# Tuning a helical minibinder against an anti-sigma factor antagonist

The starting design is a 74-residue minibinder that lays its first and third helices across a mostly helical face of an anti-sigma factor antagonist from Lentzea xinjiangensis. All structures and outcomes here are computed predictions, with nothing measured experimentally.

Target sequence: MRMQVGPYCTVSVDAGPQAGVEVVRVGGELDAGTTDELWPLLRARIERAGHAVVVDLTEVSFFGSAGLKLLMDGWQAAREHQVGFAVAAAHEQVLKPLRITKVDGVVLVRVDVDHAAVAALLDRIAPDPAEY

Starting binder: MKELFKKNVKLLSNRFQEALKEYGVDPYYSDKLKELTEKILDIIENEEDIEEIRKKVEEYFDITIDLVFYALFN

Structure prediction before any mutation:
Amino acid sequence: MRMQVGPYCTVSVDAGPQAGVEVVRVGGELDAGTTDELWPLLRARIERAGHAVVVDLTEVSFFGSAGLKLLMDGWQAAREHQVGFAVAAAHEQVLKPLRITKVDGVVLVRVDVDHAAVAALLDRIAPDPAEY
Amino acid sequence: MKELFKKNVKLLSNRFQEALKEYGVDPYYSDKLKELTEKILDIIENEEDIEEIRKKVEEYFDITIDLVFYALFN
Repeated sequence: MRMQVGPYCTVSVDAGPQAGVEVVRVGGELDAGTTDELWPLLRARIERAGHAVVVDLTEVSFFGSAGLKLLMDGWQAAREHQVGFAVAAAHEQVLKPLRITKVDGVVLVRVDVDHAAVAALLDRIAPDPAEY
Repeated sequence: MKELFKKNVKLLSNRFQEALKEYGVDPYYSDKLKELTEKILDIIENEEDIEEIRKKVEEYFDITIDLVFYALFN
């Protein structure tokens, strides 16, 4: 089911390519207003996820500090709930902020949902050893 | 749970410090990030309510992302 979040952003939640994976697909512009509405939805999916959540940003046209905040909050929540977490992104509008801030060294980023789902599932299975 | 929050704060802070150093921004930003990071780690250590810790860490992410994004893109 696809939802409009303000005039410039849509969100849908779909079953991922593998059992226990959910995909939160975002299209359009991620700004502070849209992320305020998206965060409760993303958090709820992370809390109920069987194994992993993928945030699909491949259709996002604008991504800045608000988008980074959303991903960091999601990443933290996923680690709290032992849920795999990864981002699908291919456009420079999303990749550049992640690269320049080095957030792509914290959050797993892959070129599409299929690769992100695999990465998220592996993240769940082999969590950061330093946490133990 | 405290250890997870502290670890995640340190992971993010380390990446932000690497970014600030790589792009040669004014030392003010690195110094301010260090100050904010030391404060949040102290809060986590001294707070027992996990929900309060989570709220403070989310605020820390908000503040530090804004600081670093401004430094790197302005």

On binder helix 1, Leu4, Phe5, Asn8, Leu11 and Leu12 cover the target's Met72, Trp75, Gln76, Arg79 and Glu80. Further along, Arg15, Phe16, Ala19, Glu22 and Tyr23 meet the target stretch from Ile100 to Val106. Binder helix 3 sets Phe61, Ile65 and Phe69 along the target between Gly64 and Gln76, and ends with Leu72 and Phe73 by target Ile100.

Each candidate is built from and compared with the parent, the best design so far. All substitutions are in the binder, and target residues are marked as such.

## Alanine in place of Phe16, serine in place of Ala19

This pair is predicted to be harmful. Phe16 rests against target Thr101 and Val103, whereas alanine hardly reaches the threonine. Ser19 keeps its contact with target Thr101 and adds a hydrogen bond to the backbone of target Ile100. The new bond may not repay the lost hydrophobic bulk, and the parent stays.

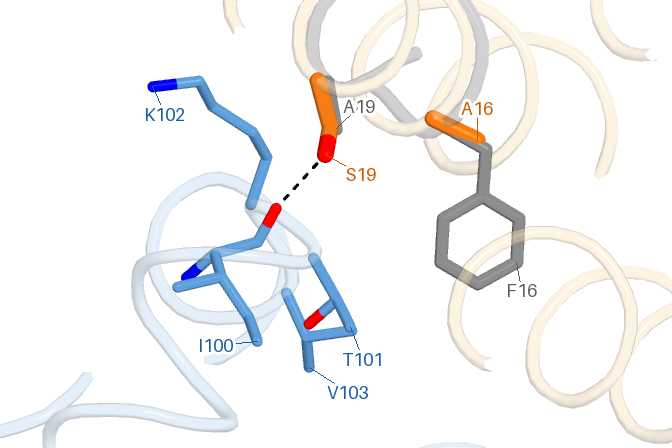
Ser19 and Ala16 near target Ile100, Thr101 and Val103, with old side chains gray, new ones orange and target residues blue. Only one of the repeated predictions is pictured each time, with dashes for its possible hydrogen bonds; the text counts only contacts that most of the models share.

## Aspartate in place of Glu22, proline in place of Phe61, leucine in place of Phe69, valine in place of Phe73

The prediction is very harmful, and the candidate cannot be placed reliably on the target. In the parent, Glu22 pairs with target Lys102 and the three phenylalanines supply much of helix 3's packing. Removing those rings while putting a proline into the helix could damage both interface and fold.

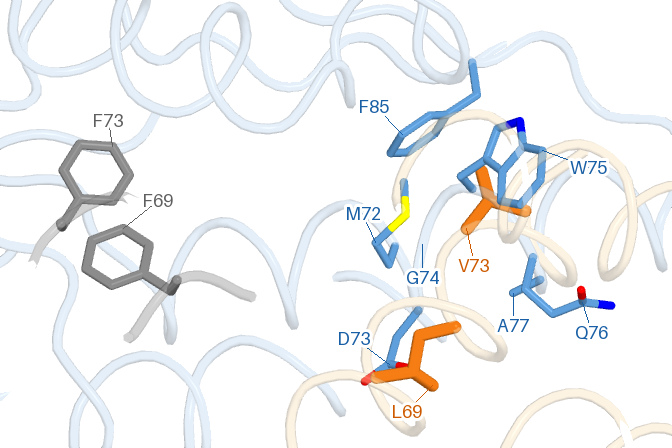
Val73 and Leu69, overlaid on the parent's pose, with target Met72 through Ala77 and Phe85 drawn.

## Tryptophan in place of Lys7, lysine in place of Arg15

Together these are predicted to be severely harmful. The parent's Lys7 lies against target Ala130 and Glu131, and Arg15 hydrogen bonds to the backbone of target Gly105. No trustworthy complex emerges, so there are no new contacts to show which substitution is responsible.

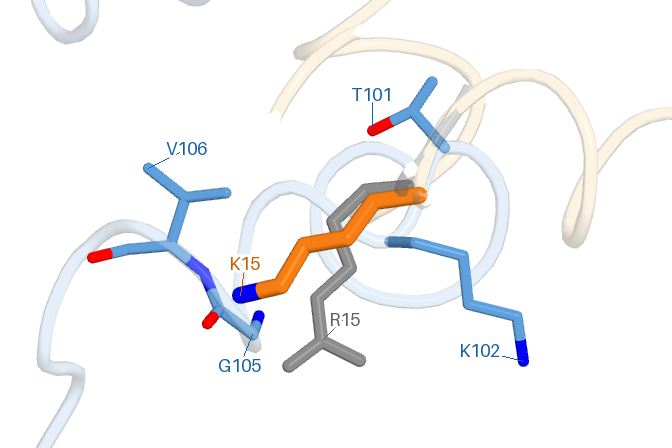
Lys15, overlaid on the parent's pose, with target Lys102, Gly105 and Val106.

## Lysine in place of Asp62, leucine in place of Asp66

This candidate comes out as very harmful. Both helix 3 aspartates sit by target Lys69, and Asp66 forms a salt bridge with it. Leu66 gives up the bridge and only grazes target Ser65, while Lys62 puts a positive charge against target Lys69. Poorer charge matching is a likely cause.

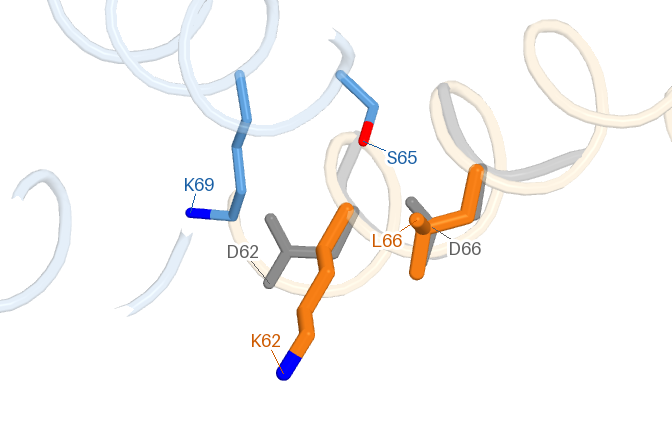
Lys62 and Leu66 with target Ser65 and Lys69.

## Glutamine in place of Asn8, isoleucine in place of Arg15, serine in place of Phe16, lysine in place of Arg54

The set is predicted to be strongly harmful. Gln8 keeps the hydrogen bond to target Gln76 but loses the one to target Arg79, Ile15 lets go of target Gly105, and Ser16 makes no lasting contact. Lys54 preserves the salt bridge to target Glu80, so the thinner interface along helix 1 looks the likelier problem.

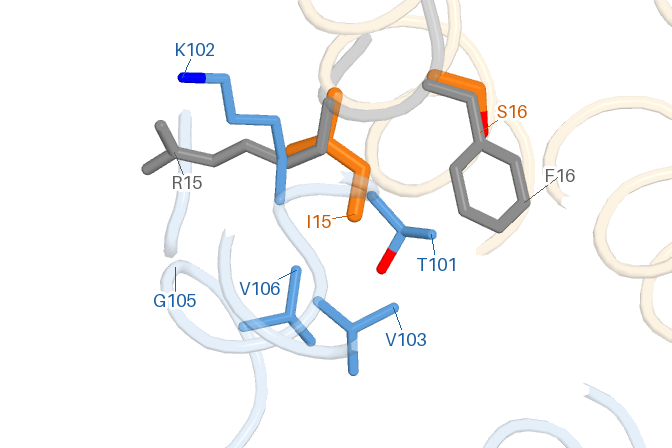
Ile15 and Ser16 with target Thr101, Lys102, Val103, Gly105 and Val106.

## Methionine in place of Leu11, tyrosine in place of Leu12, arginine in place of Glu58, threonine in place of Ile65

Here the predicted effect is very harmful. Met11 and Tyr12 retain their partners, target Trp75 and Met72, and Arg58 gains a salt bridge to target Asp73. Thr65, however, loses isoleucine's contact with target Met72. A smaller, polar residue in this central spot may cost more than the bridge returns.

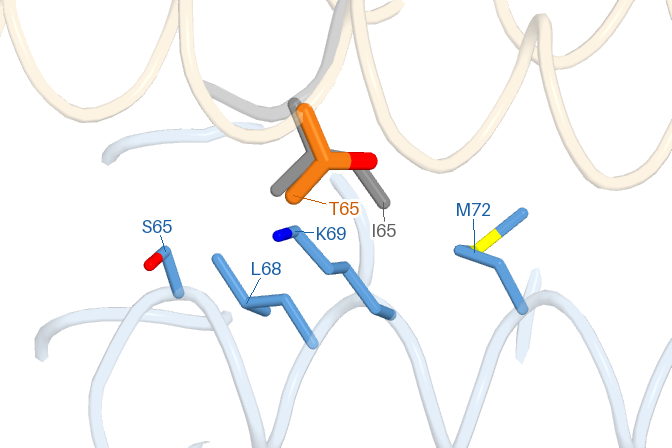
Thr65 among target Ser65, Leu68, Lys69 and Met72.

## Tyrosine in place of Phe5, histidine in place of Lys7, histidine in place of Phe16, lysine in place of Glu58

These four are predicted to be harmful. Tyr5 still meets target Gln76, and Lys58 pairs with target Asp73. Meanwhile His7 largely leaves the target's C-terminal end, His16 loses target Val103, and Phe61 and Ile65 each cover less of the target. The scattered losses seem to outweigh the gains.

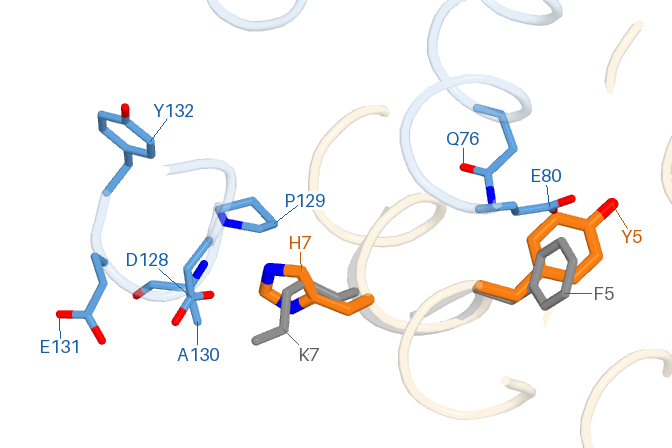
His7 and Tyr5 with target Gln76, Glu80 and Asp128 through Tyr132.

## Arginine in place of Phe5, valine in place of Phe16, glutamine in place of Phe69, tyrosine in place of Leu72

A severely harmful result is predicted, with no dependable binding geometry. All four original side chains are hydrophobic interface residues, including Phe69 on target Gly64, Ser65 and Leu68. Making them smaller or more polar plausibly undermines both contact helices at once.

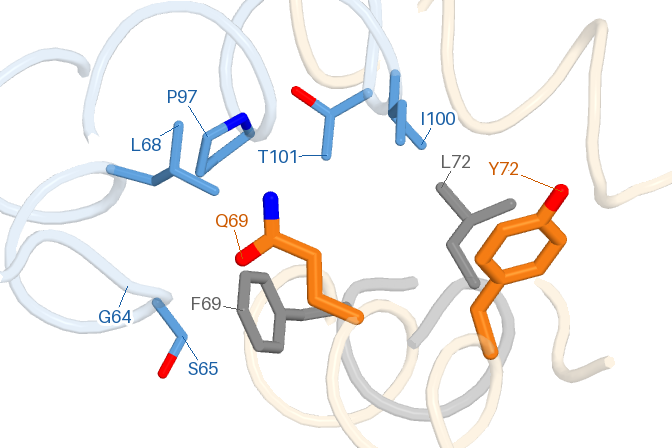
Gln69 and Tyr72, overlaid on the parent's pose, with target Gly64, Ser65, Leu68, Ile100 and Thr101.

## Tryptophan in place of Leu4, isoleucine in place of Leu12, lysine in place of Arg15, valine in place of Phe73

This combination is predicted to be very harmful. Trp4 trades target Glu80 for Pro129, Ile12 adds contacts with target Trp75 and Val106, and Lys15 keeps arginine's packing without its hydrogen bond. Val73 falls short of target Pro97 and only brushes target Ile100, both of which the ring covered. Uncovering that patch may matter, though it is not tested alone.

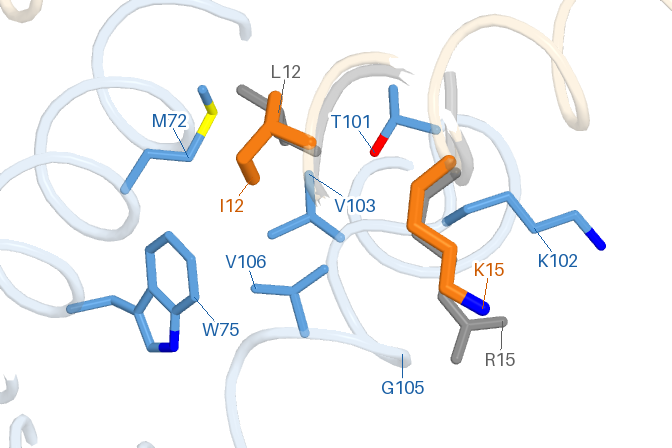
Lys15 and Ile12 with target Met72, Trp75, Lys102, Gly105 and Val106.

## Phenylalanine in place of Tyr23, phenylalanine in place of Leu72

The pair is predicted to be strongly harmful. Phe23 still touches target Ile100, and Phe72 still touches target Ile100 and Thr101. The contacts do not explain the drop.

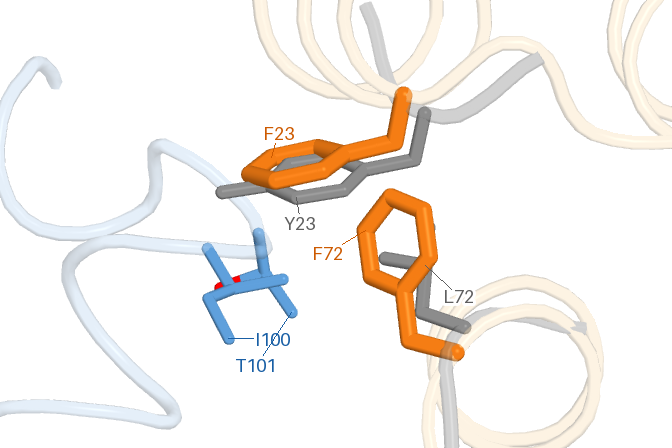
Phe72 and Phe23 with target Ile100 and Thr101.

## Phenylalanine in place of Leu4, glutamate in place of Lys7, tyrosine in place of Phe16, proline in place of Phe69

The outcome is again predicted to be very harmful, and the binder's placement becomes uncertain. Proline removes the ring that lay on target Leu68 and may distort helix 3. Glu7 also brings an acid to a position that adjoined target Glu131. Either could contribute.

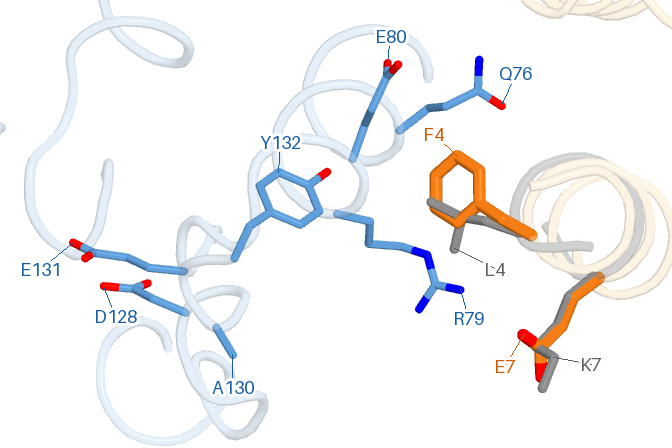
Phe4 and Glu7 with target Arg79, Glu80, Ala130 and Glu131.

## Arginine in place of Lys7, phenylalanine in place of Asn8, leucine in place of Phe16, asparagine in place of Asp66

Taken together, these are predicted to be severely harmful. Arg7 shifts to target Tyr132, and Leu16 only skims target Thr101. Phe8 occupies asparagine's site but cannot hydrogen bond to target Gln76 or Arg79. Asn66 exchanges the salt bridge with target Lys69 for a hydrogen bond to target Ser65. The lost polar pairings are reasonable suspects.

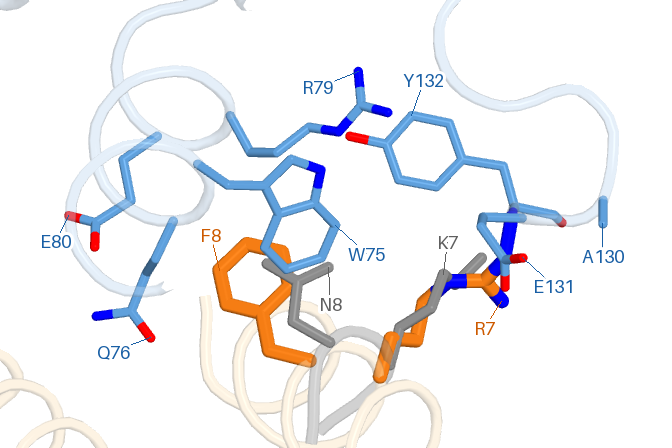
Phe8 and Arg7 with target Trp75, Gln76, Arg79 and Tyr132.

## Lysine in place of Arg15, glutamine in place of Glu58

This pair is predicted to be helpful, and the candidate becomes the parent. Lys15 stays against target Lys102, Gly105 and Val106 without the backbone hydrogen bond, while Leu11 gains target Val106 and Ala19 gains target Lys102. Gln58, like the glutamate, makes only glancing contact with target Trp39 and Asp73, but removing a charge near that aspartate may ease repulsion.

Neither substitution can take sole credit. Still, Lys15 is evidently tolerable, which points suspicion at its companions in the two earlier candidates that carried it.

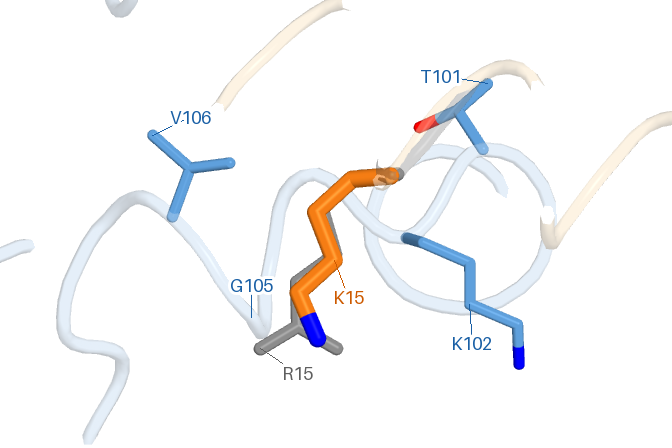
Lys15 beside target Thr101, Lys102, Gly105 and Val106.

## Glutamate in place of Arg54, glutamate in place of Gln58, methionine in place of Phe69, histidine in place of Phe73

Against the new parent, the prediction is harmful. Glu54 finds a salt bridge with target Arg43 but now faces arginine's former partner, target Glu80, with the same charge. Glu58 likewise sits close to target Asp73. Met69 keeps target Leu68 and trades target Gly64 and Ser65 for Thr101, while His73 scarcely reaches target Ile100. Both repulsion and reduced packing could be at work.

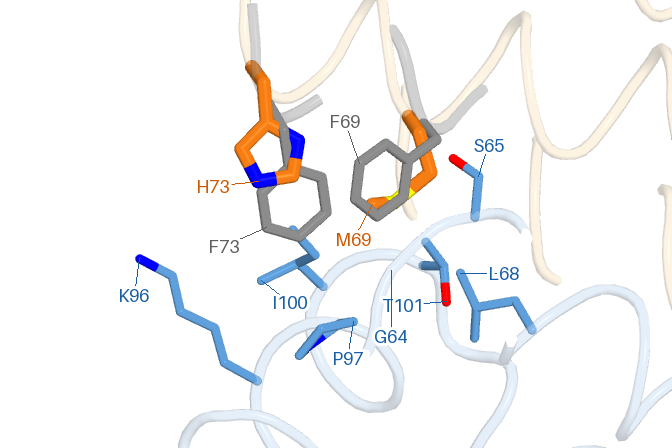
Met69 and His73 with target Gly64, Leu68, Pro97, Ile100 and Thr101.

## Glutamine in place of Leu4, glutamine in place of Ala19, tryptophan in place of Phe61, glutamine in place of Asp62

These substitutions are predicted to be very harmful and leave no reliable docked arrangement. In the parent, Ala19 sits against target Thr101 and Lys102, and Phe61 against target Met72 and Gln76. Larger side chains may not fit there, though that remains a guess.

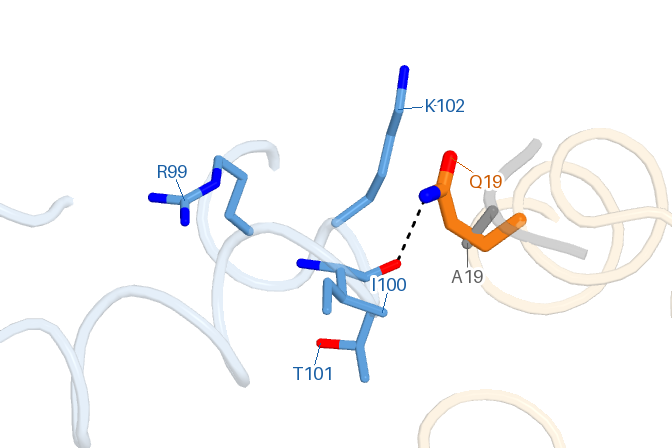
Gln19 with target Arg99, Ile100, Thr101 and Lys102.

## Tyrosine in place of Phe61, proline in place of Asp66

A strongly harmful effect is predicted. Tyr61 leaves target Met72 and Gln76 for target Lys69, and Phe69 loses target Leu68, although Gln58 picks up hydrogen bonds. Position 66 only grazes target Ser65 in both this parent and the candidate. Any cost of the proline probably comes through the backbone, since it cannot donate a helical hydrogen bond.

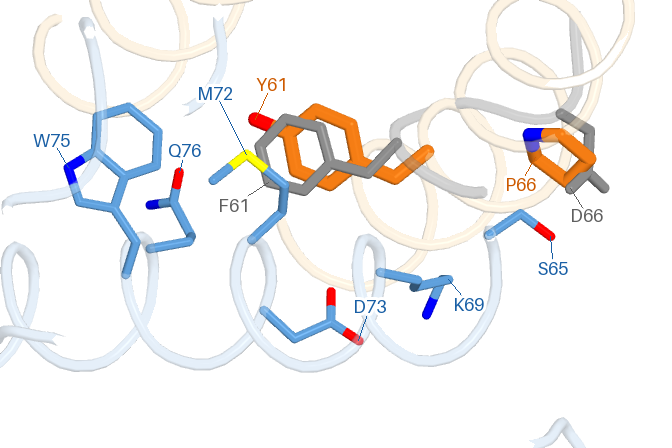
Tyr61 and Pro66 with target Ser65, Lys69, Met72 and Gln76.

## Arginine in place of Lys7, leucine in place of Phe16, glutamate in place of Lys39, serine in place of Asp62

The four are predicted to be helpful, and all are carried forward. Ser62 keeps the packing against target Lys69 and adds a hydrogen bond to it. Arg7 lightly touches target Ala130 through Tyr132, where the parent's lysine has no persistent contact. Leu16 holds target Thr101 but gives up Val103, and Glu39 on helix 2 stays out of the interface. The serine's bond is the most visible gain, but its contribution is not isolated.

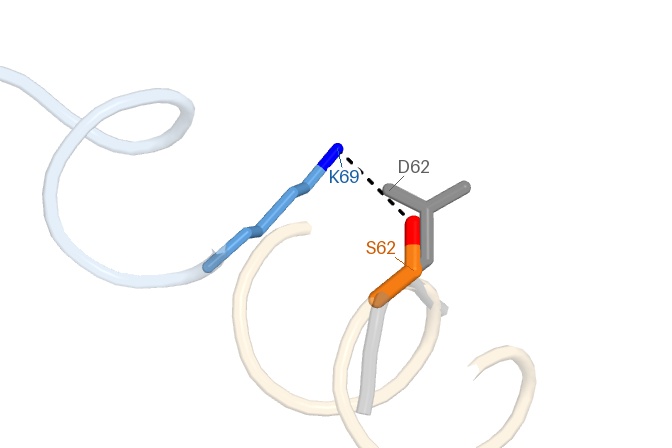
Ser62 beside target Lys69.

## Tyrosine in place of Glu3, histidine in place of Leu4, tryptophan in place of Tyr23, asparagine in place of Arg54

This candidate is predicted to be very harmful. Tyr3 gains target Ala130, Arg7 pairs with target Asp128, and Trp23 stays on target Ile100. But His4 abandons leucine's contacts with target Arg79 and Glu80, and Asn54 loses the salt bridge to that glutamate. New contacts at the target's C-terminal end apparently do not make up for these losses.

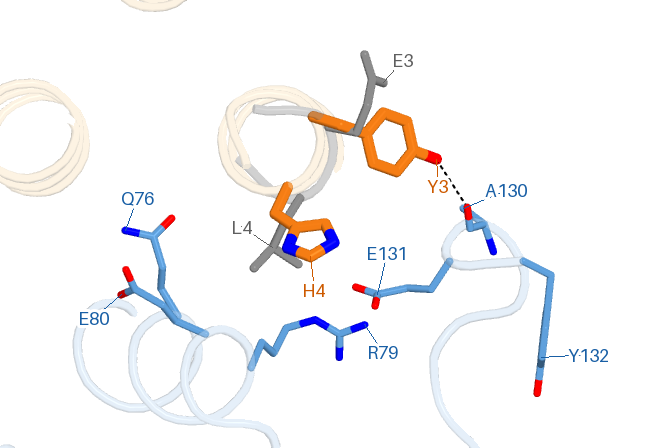
His4 and Tyr3 with target Arg79, Glu80, Ala130 and Glu131.

## The best design and what this target wants

The best design carries Arg7, Lys15, Leu16, Glu39, Gln58 and Ser62. It is predicted to be far better than the start, with a confidently modelled interface.

Final binder: MKELFKRNVKLLSNKLQEALKEYGVDPYYSDKLKELTEEILDIIENEEDIEEIRKKVQEYFSITIDLVFYALFN

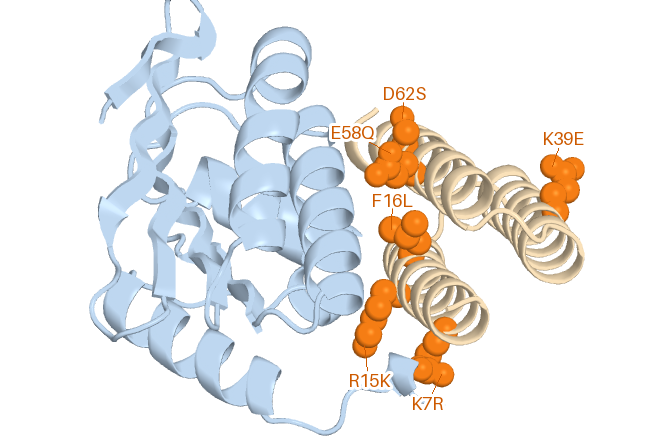
The final complex, with the target pale blue, the binder pale orange and side chains that differ from the start as orange spheres.

Since substitutions always come in groups, preferences at single positions are inferences. The predictions favor a hydrophobic ridge on binder helix 3: Phe61 and Ile65 over target Met72, Phe69 on target Leu68, and Leu72 and Phe73 around target Ile100. On helix 1 they favor leucines at 4, 11 and 12, aromatic rings at 5 and 23, a small Ala19, and a sizeable nonpolar residue at 16, where leucine or phenylalanine can serve.

Around that core, they favor matched polar partners: Asn8 for target Gln76, Glu22 for target Lys102, Arg54 for target Glu80, and Ser62 with Asp66 for target Lys69. Lysine suits position 15 beside target Gly105 and Val106, and neutral glutamine suits position 58 near target Asp73.

The predictions argue against prolines in helix 3, smaller or more polar replacements along its ridge, acids facing target Asp73 or Glu80, and a positive charge facing target Lys69.